# Design review: an antibody Fv against a YokE-like PH domain

The site on this YokE-like PH domain-containing protein from Bacillota posed a problem of mixed chemistry. Its strands placed hydrophobic side chains among charged ones, and its loops carried several arginines and lysines. A binder had to cover nonpolar surface while accommodating charges of both signs.

Target sequence: MAASLKERLETEVRTYSENHNLTVQTIDFLYAGPHMRGRHTLILAFTEAGIFTFVFKLSDAEMHFLDAKTIQQIALVKKKLVYRLHIRAITEEGELEEGKYLVSKCVFGRKWHKETLQKLIDKNIQLLSTEK

Starting Fv: VH: QVQLVQSGAEVKKPGSSVKVSCKASGGTFSTHSYHWVRQAPGQGLEWMGIIFAIDGDTYYNQRFKGRVTITADESTSTAYMELSSLRSEDTAVYYCARETSFLGWRGPLSVWGQGTLVTVSS VL: DIVMTQTPLSLSVTPGQPASISCRSSQSVEDEYGDTYLHWYLQKPGQSPQLLIYEVSKRFSGVPDRFSGSGSGTDFTLKISRVEAEDVGVYYCMQGVQIPPTFGQGTKLEIK

Modelled complex:
Amino acid sequence: MAASLKERLETEVRTYSENHNLTVQTIDFLYAGPHMRGRHTLILAFTEAGIFTFVFKLSDAEMHFLDAKTIQQIALVKKKLVYRLHIRAITEEGELEEGKYLVSKCVFGRKWHKETLQKLIDKNIQLLSTEK
Amino acid sequence: QVQLVQSGAEVKKPGSSVKVSCKASGGTFSTHSYHWVRQAPGQGLEWMGIIFAIDGDTYYNQRFKGRVTITADESTSTAYMELSSLRSEDTAVYYCARETSFLGWRGPLSVWGQGTLVTVSS
Amino acid sequence: DIVMTQTPLSLSVTPGQPASISCRSSQSVEDEYGDTYLHWYLQKPGQSPQLLIYEVSKRFSGVPDRFSGSGSGTDFTLKISRVEAEDVGVYYCMQGVQIPPTFGQGTKLEIK
């Protein structure tokens, strides 16, 4: 039985989380983009431990993790046809990292996208920081 | 802390090429872009080009069209800039810089290398 | 290319006095989503440039609050409320909104 895209990505997140002693109960996936050239499909996975970013190349995917404790801000700005998602973090090495993404209101055939977007909208624009 | 360490100063003859290295330490190399900026003696800053480390894609300032090649080696976390057909006006300090945005190119250059002096003289 | 014009090109200031540097772009440096990619750098003598202010008014980590940025459209200003000896160097504005990114010609700040 072939696993769906969402199921495969869930497996990647949970495997990483187990190997790094991260607590993950919920995983909410969201399409995000575009990259400057528009060739890379991005999928974000929002979890209690942080945000995973899946970068899809032609035949492969890379997964990158941004720990929740480094995140300074997550902001969602409504535009006419899309949302602009801003993620700002200060890494443990002290570097400022920012992500600015376009987020469509829906993605055909991907109900989980709209559900995650609605969860972000329902939380209002929030400061997601767990730094002590 | 992310640091960029560049290769040492070089003296070159006109018509030759130079390749400057920029080794990144700390942080994730592949998720960021690396810019090259030069500064001729007593002059301002001149942007040369950018590489996206994720896939090696590049964009160049058209003023250098055909003479600049920017590459990256993820296994060593090192970016390279090669300038060919050197002329005396290419005498400058060459900087690499890391952009703050995840897979972006419009953000500020928050980390700079120490600079590499390239002197072109006959 | 977007041309960035700085004024003045040179500035001599008595310690403790304010300073103001203007940067004007030949066209808007705002993207279609309302973000403005205008950044300020200081290059101290013999050093690499260092980031001061990004996206018009955001102070980079470790930058003293006597530095502030403002502006919109094509007109931008960097202000130093009380100049100190360590502020000596050349200030550059930069636009990142389109390729190629471009710098202003620089403003040299000196102490009287």
């Amino acid at each position: 039985m072939a696993a769906s895209l969402k199921e495969r990505l869930e497996t990647e997140v949970r495997t990483y989380s187990e190997n790094h002693n991260l607590t993950v109960q919920t995983i909410d996936f969201l399409y995000a983009g575009p990259h400057m050239r528009g060739r890379h499909t991005l999928i974000l996975a929002f979890t209690e431990a942080g945000i995973f970013t899946f970068v899809f190349k032609l035949s492969d995917a890379e997964m990158h993790f941004l720990d929740a404790k480094t995140i300074q801000q997550i902001a969602l700005v409504k535009k006419k046809l899309v949302y602009r998602l801003h993620i700002r973090a200060i890494t443990e090495e002290g570097e400022l990292e920012e992500g600015k993404y376009l987020v469509s209101k829906c993605v055909f055939g991907r109900k989980w996208h709209k559900e995650t977007l609605q969860k972000l909208i329902d939380k209002n624009i929030q400061l997601l920081s767990t730094e002590k | 802390q992310v640091q960029l360490v560049q290769s040492g100063a070089e003296v070159k003859k006109p018509g030759s090429s130079v390749k400057v290295s920029c080794k990144a330490s700390g942080g994730t190399f592949s998720t960021h872009s690396y810019h090259w900026v030069r500064q001729a003696p007593g002059q301002g800053l001149e942007w040369m080009g950018i590489i996206f480390a994720i896939d090696g894609d590049t964009y160049y300032n058209q003023r250098f069209k055909g003479r600049v090649t920017i590459t990256a080696d993820e296994s060593t976390s090192t970016a390279y800039m090669e300038l060919s057909s050197l002329r005396s006006e290419d005498t400058a300090v060459y900087y690499c810089a890391r952009e703050t945005s995840f897979l972006g190119w419009r953000g500020p250059l928050s980390v700079w290398g120490q600079g590499t002096l390239v002197t072109v003289s006959s | 290319d977007i041309v960035m014009t700085q004024t003045p090109l040179s500035l001599s200031v008595t310690p403790g006095q304010p300073a103001s540097i203007s940067c004007r772009s030949s066209q808007s440096v705002e993207d279609e989503y309302g973000d403005t990619y205008l950044h300020w750098y200081l290059q101290k003598p013999g050093q690499s440039p260092q980031l001061l202010i990004y996206e018009v008014s955001k102070r980079f980590s470790g930058v003293p609050d006597r530095f502030s940025g403002s502006g919109s459209g094509t007109d931008f200003t960097l202000k130093i409320s009380r100049v100190e000896a360590e502020d000596v160097g050349v200030y550059y504005c930069m636009q990142g909104v389109q390729i190629p990114p471009t710098f202003g010609q620089g403003t040299k700040l000196e102490i009287k």

All structures and binding outcomes here were computed predictions, with nothing measured experimentally. Residues are numbered sequentially along each chain. Each variant was compared with its parent sequence, the best design up to that point, and its edits were discarded unless described as carried forward.

## The heavy-chain loops and their neighbours

The first variant changed heavy-chain tryptophan 105 to methionine and light-chain aspartate 35 to glutamine, and its affinity was estimated to be far below the parent sequence's. Trp105 had rested against target Met36, while Asp35 had formed salt bridges with target Arg84 and Lys100. Neutral glutamine cannot replace that charge pairing, a plausible cost, although the variant could not be placed reliably.

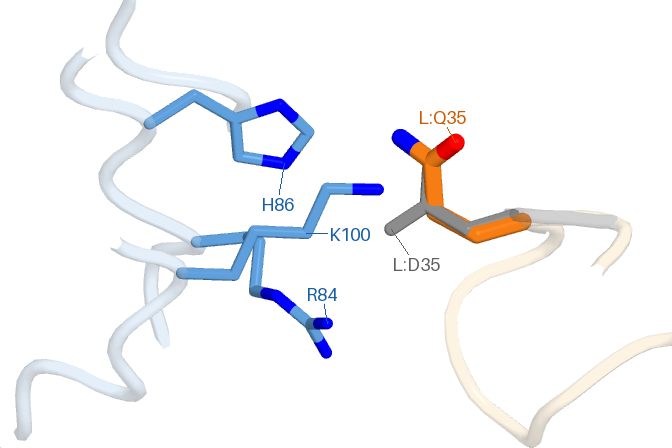
Light-chain aspartate 35 to glutamine, overlaid on the parent pose, with the old side chain gray, the new one orange and target Arg84, His86 and Lys100 blue. Each close-up shows one of several predicted models, with close polar atoms joined by dashes; a bond that most other predictions lack is treated as absent in the text.

Heavy-chain threonine 28 to proline with leucine 103 to phenylalanine was a predicted impairment. Thr28 had only grazed target His64, whereas Leu103 had packed against target Leu42 and Val55. No dependable pose emerged to show whether the larger ring or the stiffer backbone was responsible.

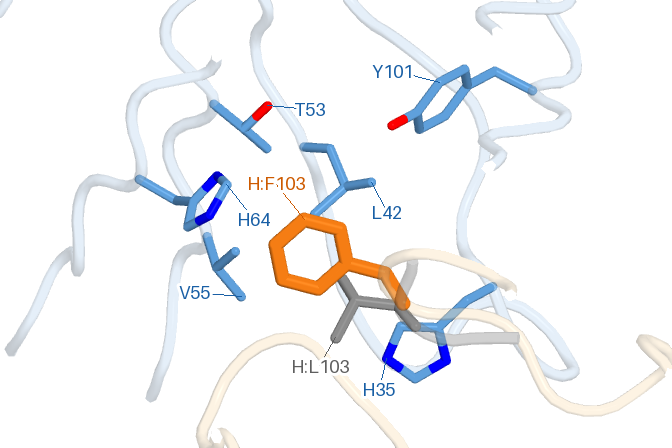
Heavy-chain leucine 103 to phenylalanine, beside target Leu42, Thr53, Val55 and His64.

Introducing heavy-chain glycine 27 to lysine and serine 30 to tyrosine was predicted to lower binding. Position 27 found no steady partner either way, and Tyr30 merely brushed target Glu62, as serine had. Heavy-chain Arg98 lost its salt bridge to target Glu97, and light-chain Tyr37 its hydrogen bond to target Arg84, suggesting a disturbance that spread across the interface.

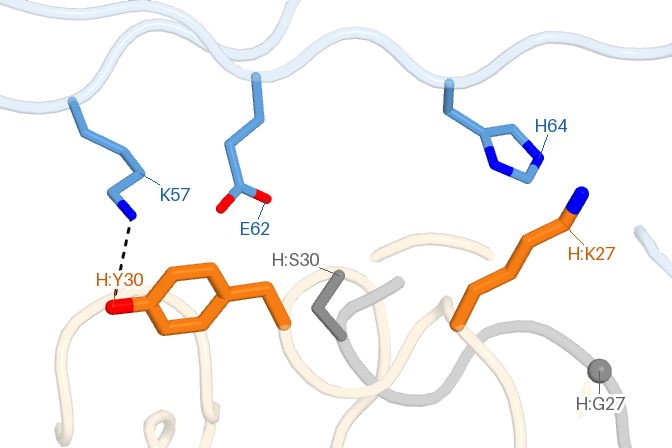
Heavy-chain glycine 27 to lysine and serine 30 to tyrosine, with target Lys57, Glu62 and His64.

With heavy-chain serine 30 to glycine and arginine 98 to serine, estimated affinity fell far below that of the parent sequence. The binding geometry was uncertain. Ser30 had scarcely touched the target, so removing the charge that paired Arg98 with target Glu97 seemed the likelier cause.

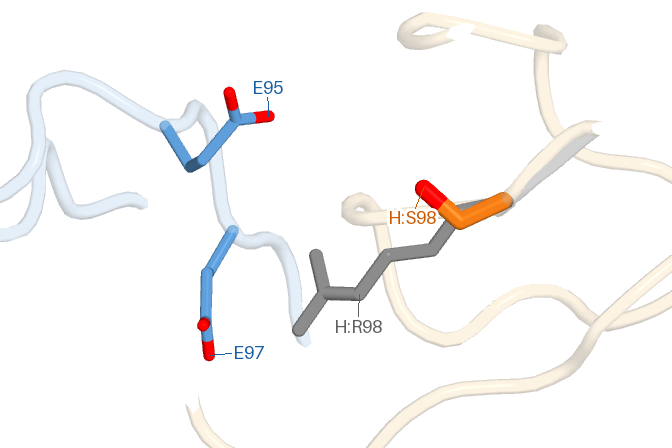
Heavy-chain arginine 98 to serine, overlaid on the parent pose near target Glu95 and Glu97.

Heavy-chain threonine 100 to serine with tryptophan 105 to phenylalanine was a predicted improvement, and both edits were carried forward. Ser100 kept the packing against target Leu96 and the backbone hydrogen bond with Glu98, and Phe105 still met target Met36. Light-chain Tyr54 gained contact with target Arg88, while heavy-chain Phe102 left target Tyr101. The smaller side chains may have let CDR-H3 settle more easily, but the contacts offered no clear explanation.

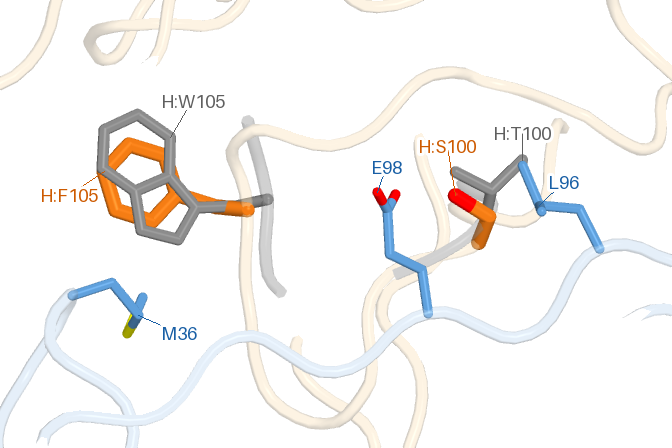
Heavy-chain threonine 100 to serine and tryptophan 105 to phenylalanine, with target Met36, Leu96 and Glu98.

## The strand face around target Val55 and His64

Changing heavy-chain isoleucine 54 to serine and light-chain tyrosine 37 to alanine was expected to lower binding. Ile54 had packed against target His40 and Lys57, which serine hardly reached. Alanine lacked the hydrogen bond to target Arg84, and light-chain Asp31 lost its salt bridge to the same arginine. New contacts elsewhere apparently did not compensate.

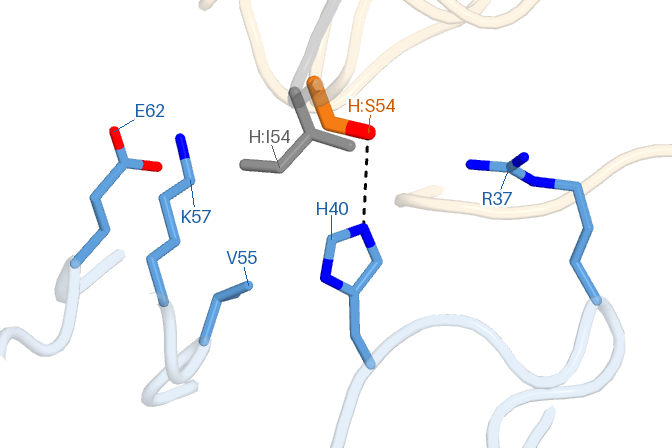
Heavy-chain isoleucine 54 to serine, near target Arg37, His40 and Lys57.

The variant with heavy-chain leucine 103 to phenylalanine and proline 108 to valine had a far lower estimated affinity than the parent sequence. Phe103 kept target Leu42 and Val55 and added Thr53 and His64, while position 108 lost its faint contacts. Heavy-chain Asp55 and Asp57 both lost salt bridges to target Arg37, so the extra packing may have come at the expense of charge pairing.

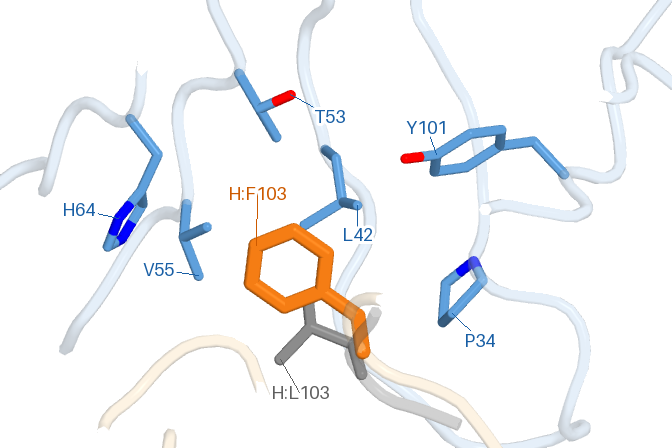
Heavy-chain leucine 103 to phenylalanine, among target Leu42, Thr53, Val55 and His64.

Heavy-chain threonine 31 to tyrosine with light-chain phenylalanine 60 to asparagine was a large predicted impairment. Thr31 had lain against target His64, and Phe60 against target Leu96. Crowding at the histidine or lost hydrophobic cover at the leucine could explain this, but there was no trustworthy pose to distinguish them.

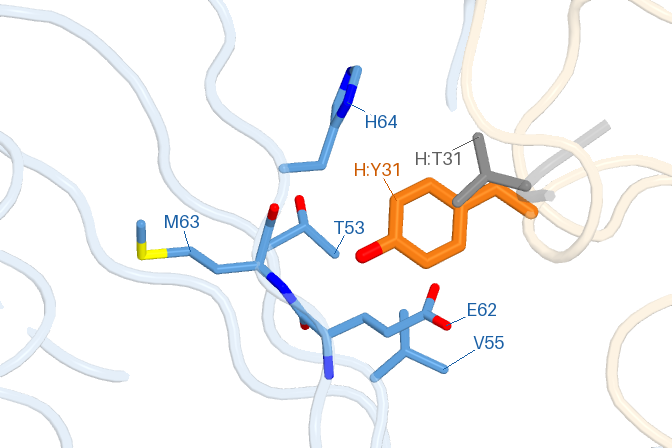
Heavy-chain threonine 31 to tyrosine, near target Val55, Glu62 and His64.

Introducing heavy-chain threonine 31 to arginine and glutamate 99 to aspartate was predicted to raise binding, and both edits were carried forward. Arg31 retained the packing against target His64 and added a salt bridge to Glu97. Heavy-chain His32 also packed against that glutamate, while Arg98 gave up its bridge there and settled against target Glu95. Position 99 had no steady contact before or after, making arginine the likelier contributor, though it was not tested alone.

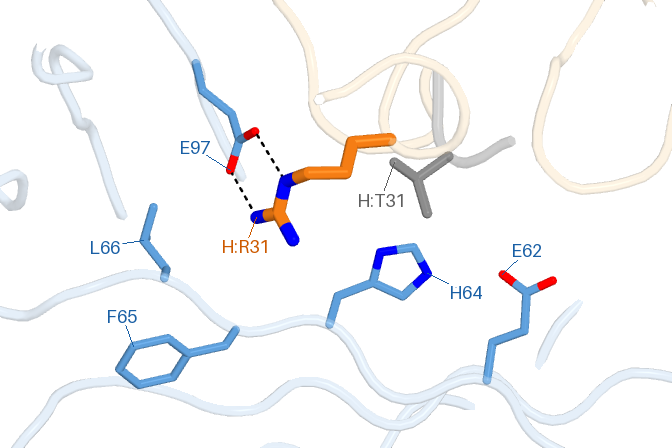
Heavy-chain threonine 31 to arginine, with target His64 and Glu97.

## The CDR-H3 tip and the target's Met36 loop

After heavy-chain phenylalanine 102 to tryptophan and arginine 106 to proline, affinity was estimated to be far lower than the parent sequence's. Phe102 had nestled among target Thr53, His64, Glu97 and Tyr101, its backbone bonded to that of Glu98. Arg106 had leaned on target Met36. The variant had no reliable placement, leaving both ring bulk and proline's backbone restriction as possible causes.

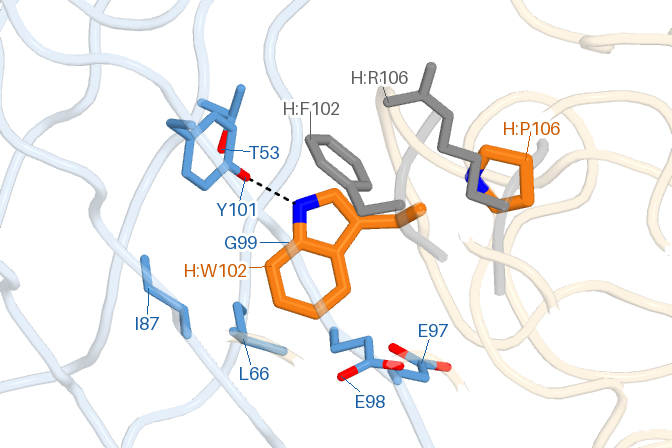
Heavy-chain phenylalanine 102 to tryptophan and arginine 106 to proline, with target Thr53, Glu97, Glu98 and Tyr101.

Heavy-chain aspartate 57 to tyrosine with phenylalanine 102 to tryptophan was a predicted wash, so the parent sequence stayed. Tyr57 replaced salt bridges to target Arg37 and Arg39 with packing. Trp102 kept the backbone bond, reached target Leu66, Ile87 and Ala89, and hydrogen-bonded to Glu97, which lost its bridge to heavy-chain Arg31. Gains and losses may have cancelled. Tryptophan could evidently be accommodated, casting suspicion on proline in the preceding variant.

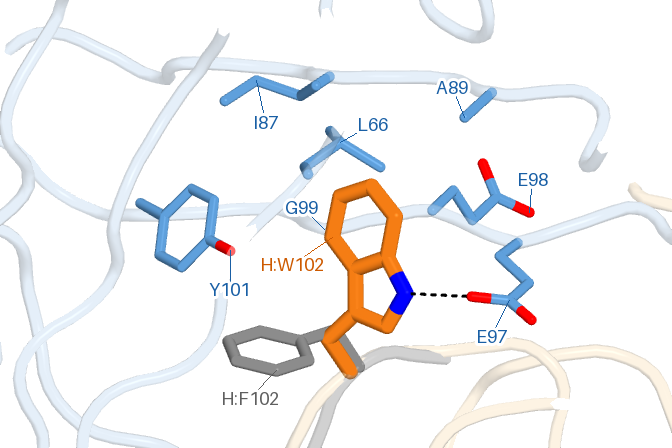
Heavy-chain phenylalanine 102 to tryptophan, among target Leu66, Ile87, Ala89 and Glu97.

Combining heavy-chain leucine 103 to phenylalanine with arginine 106 to proline was predicted to lower binding sharply. Phe103 spread from target Val55 onto Thr53 and His64, and Pro106 still touched target Met36. However, heavy-chain Arg31 lost its His64 packing and Asp55 its bridge to target Arg37. The ring may have displaced its neighbours, although proline could also have reshaped the loop.

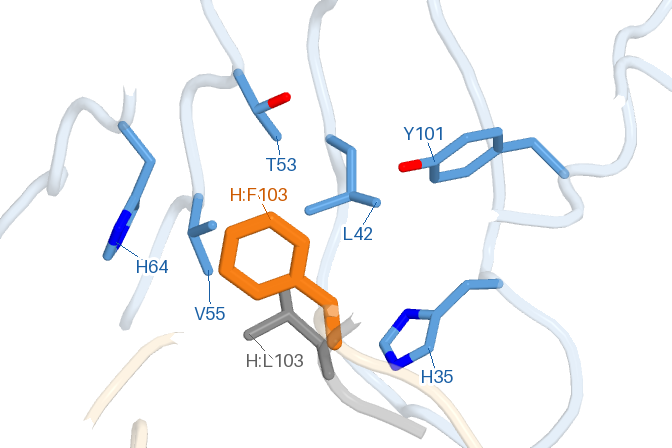
Heavy-chain leucine 103 to phenylalanine, with target Thr53, Val55 and His64.

## The charged strands and flanking loops

Reverting heavy-chain arginine 31 to threonine and phenylalanine 105 to tryptophan gave a lower estimated affinity than the parent sequence. Thr31 kept target His64 but could not bridge to Glu97, and Trp105 kept target Met36 but not Arg37. This supported the value of at least one of the replaced residues, without separating them.

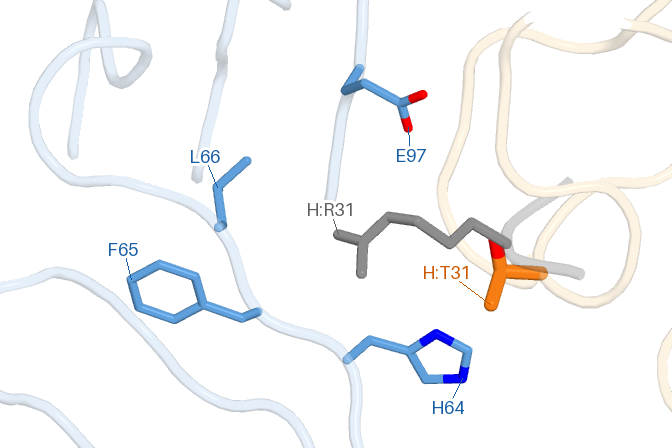
Heavy-chain arginine 31 to threonine, beside target His64 and Glu97.

Heavy-chain proline 108 to arginine with light-chain tyrosine 33 to tryptophan was a large computed impairment. Arg108 packed against target Leu96, which proline had only skimmed, while heavy-chain Ser100 lost that contact. Trp33 stayed on target Arg84 and reached Leu85, Lys100 and Tyr101, but gave up Leu102 and the backbone hydrogen bond to Lys79. Both larger residues seemed to gain contacts by disrupting existing ones.

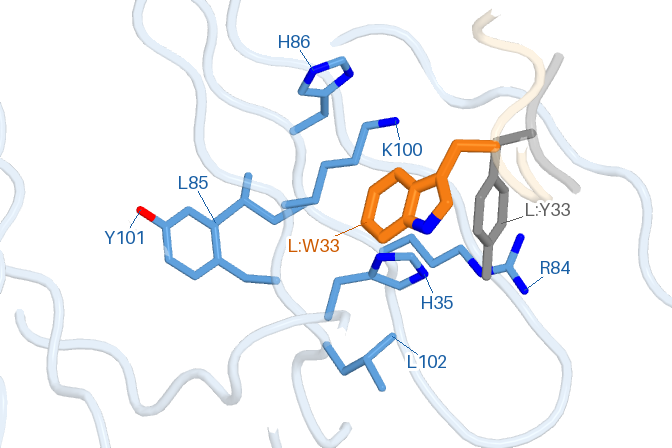
Light-chain tyrosine 33 to tryptophan, with the parent overlaid on the variant's pose near target Arg84, Lys100 and Leu102.

Introducing heavy-chain aspartate 55 to serine and phenylalanine 102 to arginine was expected to weaken binding greatly. Ser55 lost the salt bridge to target Arg37 and the hydrogen bond to His40. Arg102 kept the backbone bond but traded aromatic packing for a hydrogen bond to target Thr53. Heavy-chain Phe52 and Asp57 also released target Arg37, suggesting damage at both the loop and the strand face.

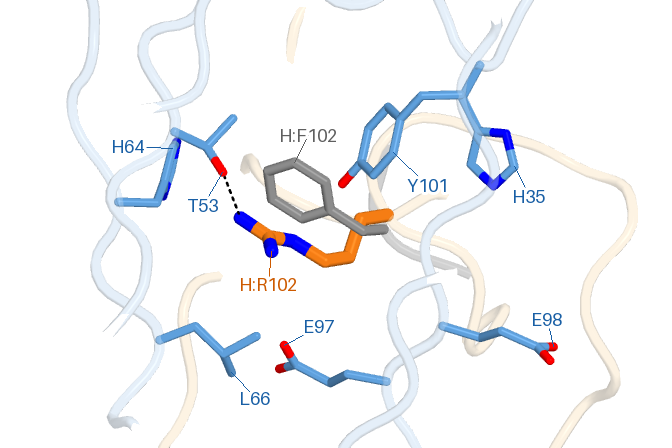
Heavy-chain phenylalanine 102 to arginine, among target Thr53, His64, Glu98 and Tyr101.

For heavy-chain arginine 98 to threonine with serine 100 to glycine, estimated affinity was far below the parent sequence's. Arg98 had paired with target Glu95, and Ser100 had lain along target Leu96 and Glu98. No convincing pose remained. Lost charge, or a looser backbone where CDR-H3 met the strand, could have been responsible.

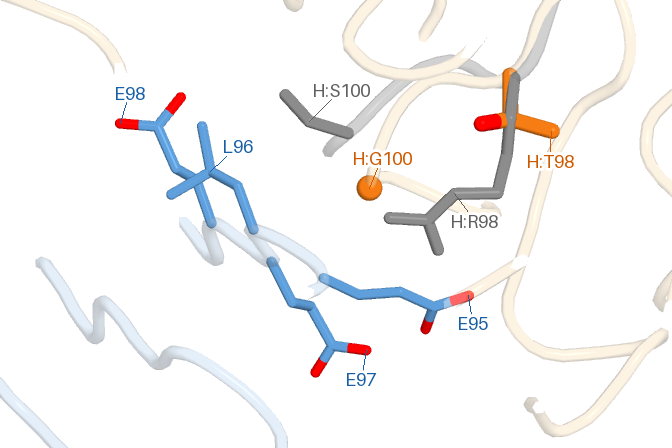
Heavy-chain arginine 98 to threonine and serine 100 to glycine, overlaid on the parent pose along target Glu95 to Glu98.

## The whole interface

The best design carried four heavy-chain edits: threonine 31 to arginine, glutamate 99 to aspartate, threonine 100 to serine and tryptophan 105 to phenylalanine. Its interface was confidently modelled, and its predicted binding was far better than the starting Fv's.

Final Fv: VH: QVQLVQSGAEVKKPGSSVKVSCKASGGTFSRHSYHWVRQAPGQGLEWMGIIFAIDGDTYYNQRFKGRVTITADESTSTAYMELSSLRSEDTAVYYCARDSSFLGFRGPLSVWGQGTLVTVSS VL: DIVMTQTPLSLSVTPGQPASISCRSSQSVEDEYGDTYLHWYLQKPGQSPQLLIYEVSKRFSGVPDRFSGSGSGTDFTLKISRVEAEDVGVYYCMQGVQIPPTFGQGTKLEIK

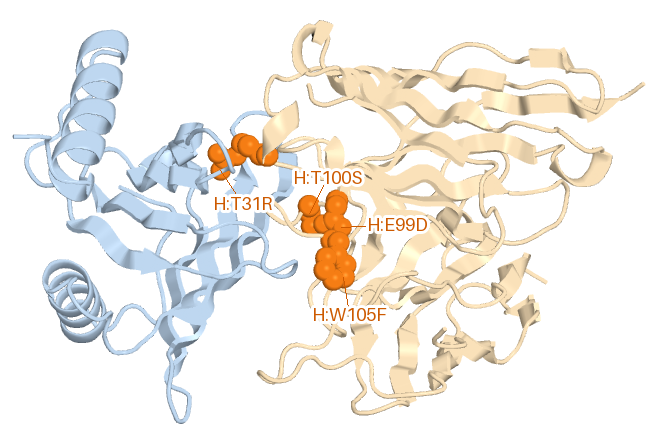
The final complex, with the target pale blue, the binder pale orange and side chains that differ from the start as orange spheres.

Because edits came in pairs, preferences at single positions remained inferences. The predictions favored matching charge locally: heavy-chain Arg31 and Arg98 opposite target Glu97 and Glu95, heavy-chain Asp55 opposite target Arg37, and light-chain Asp31 and Asp35 at the target's Arg84 and Lys100 patch. In heavy-chain CDR-H3, they favored backbone bonding from Ser100 and an aromatic residue at 102 to target Glu98, with Leu103 against target Val55 and Phe105 against target Met36. Light-chain Tyr33, Tyr37 and Phe60 supplied further contacts at target Arg84 and Leu96.

The predictions disfavored variants that removed heavy-chain Arg98, shortened Ile54, or placed arginine at 102, phenylalanine at 103 or proline at 106. Added bulk often reached more of the target without improving predicted binding, particularly when existing salt bridges were lost.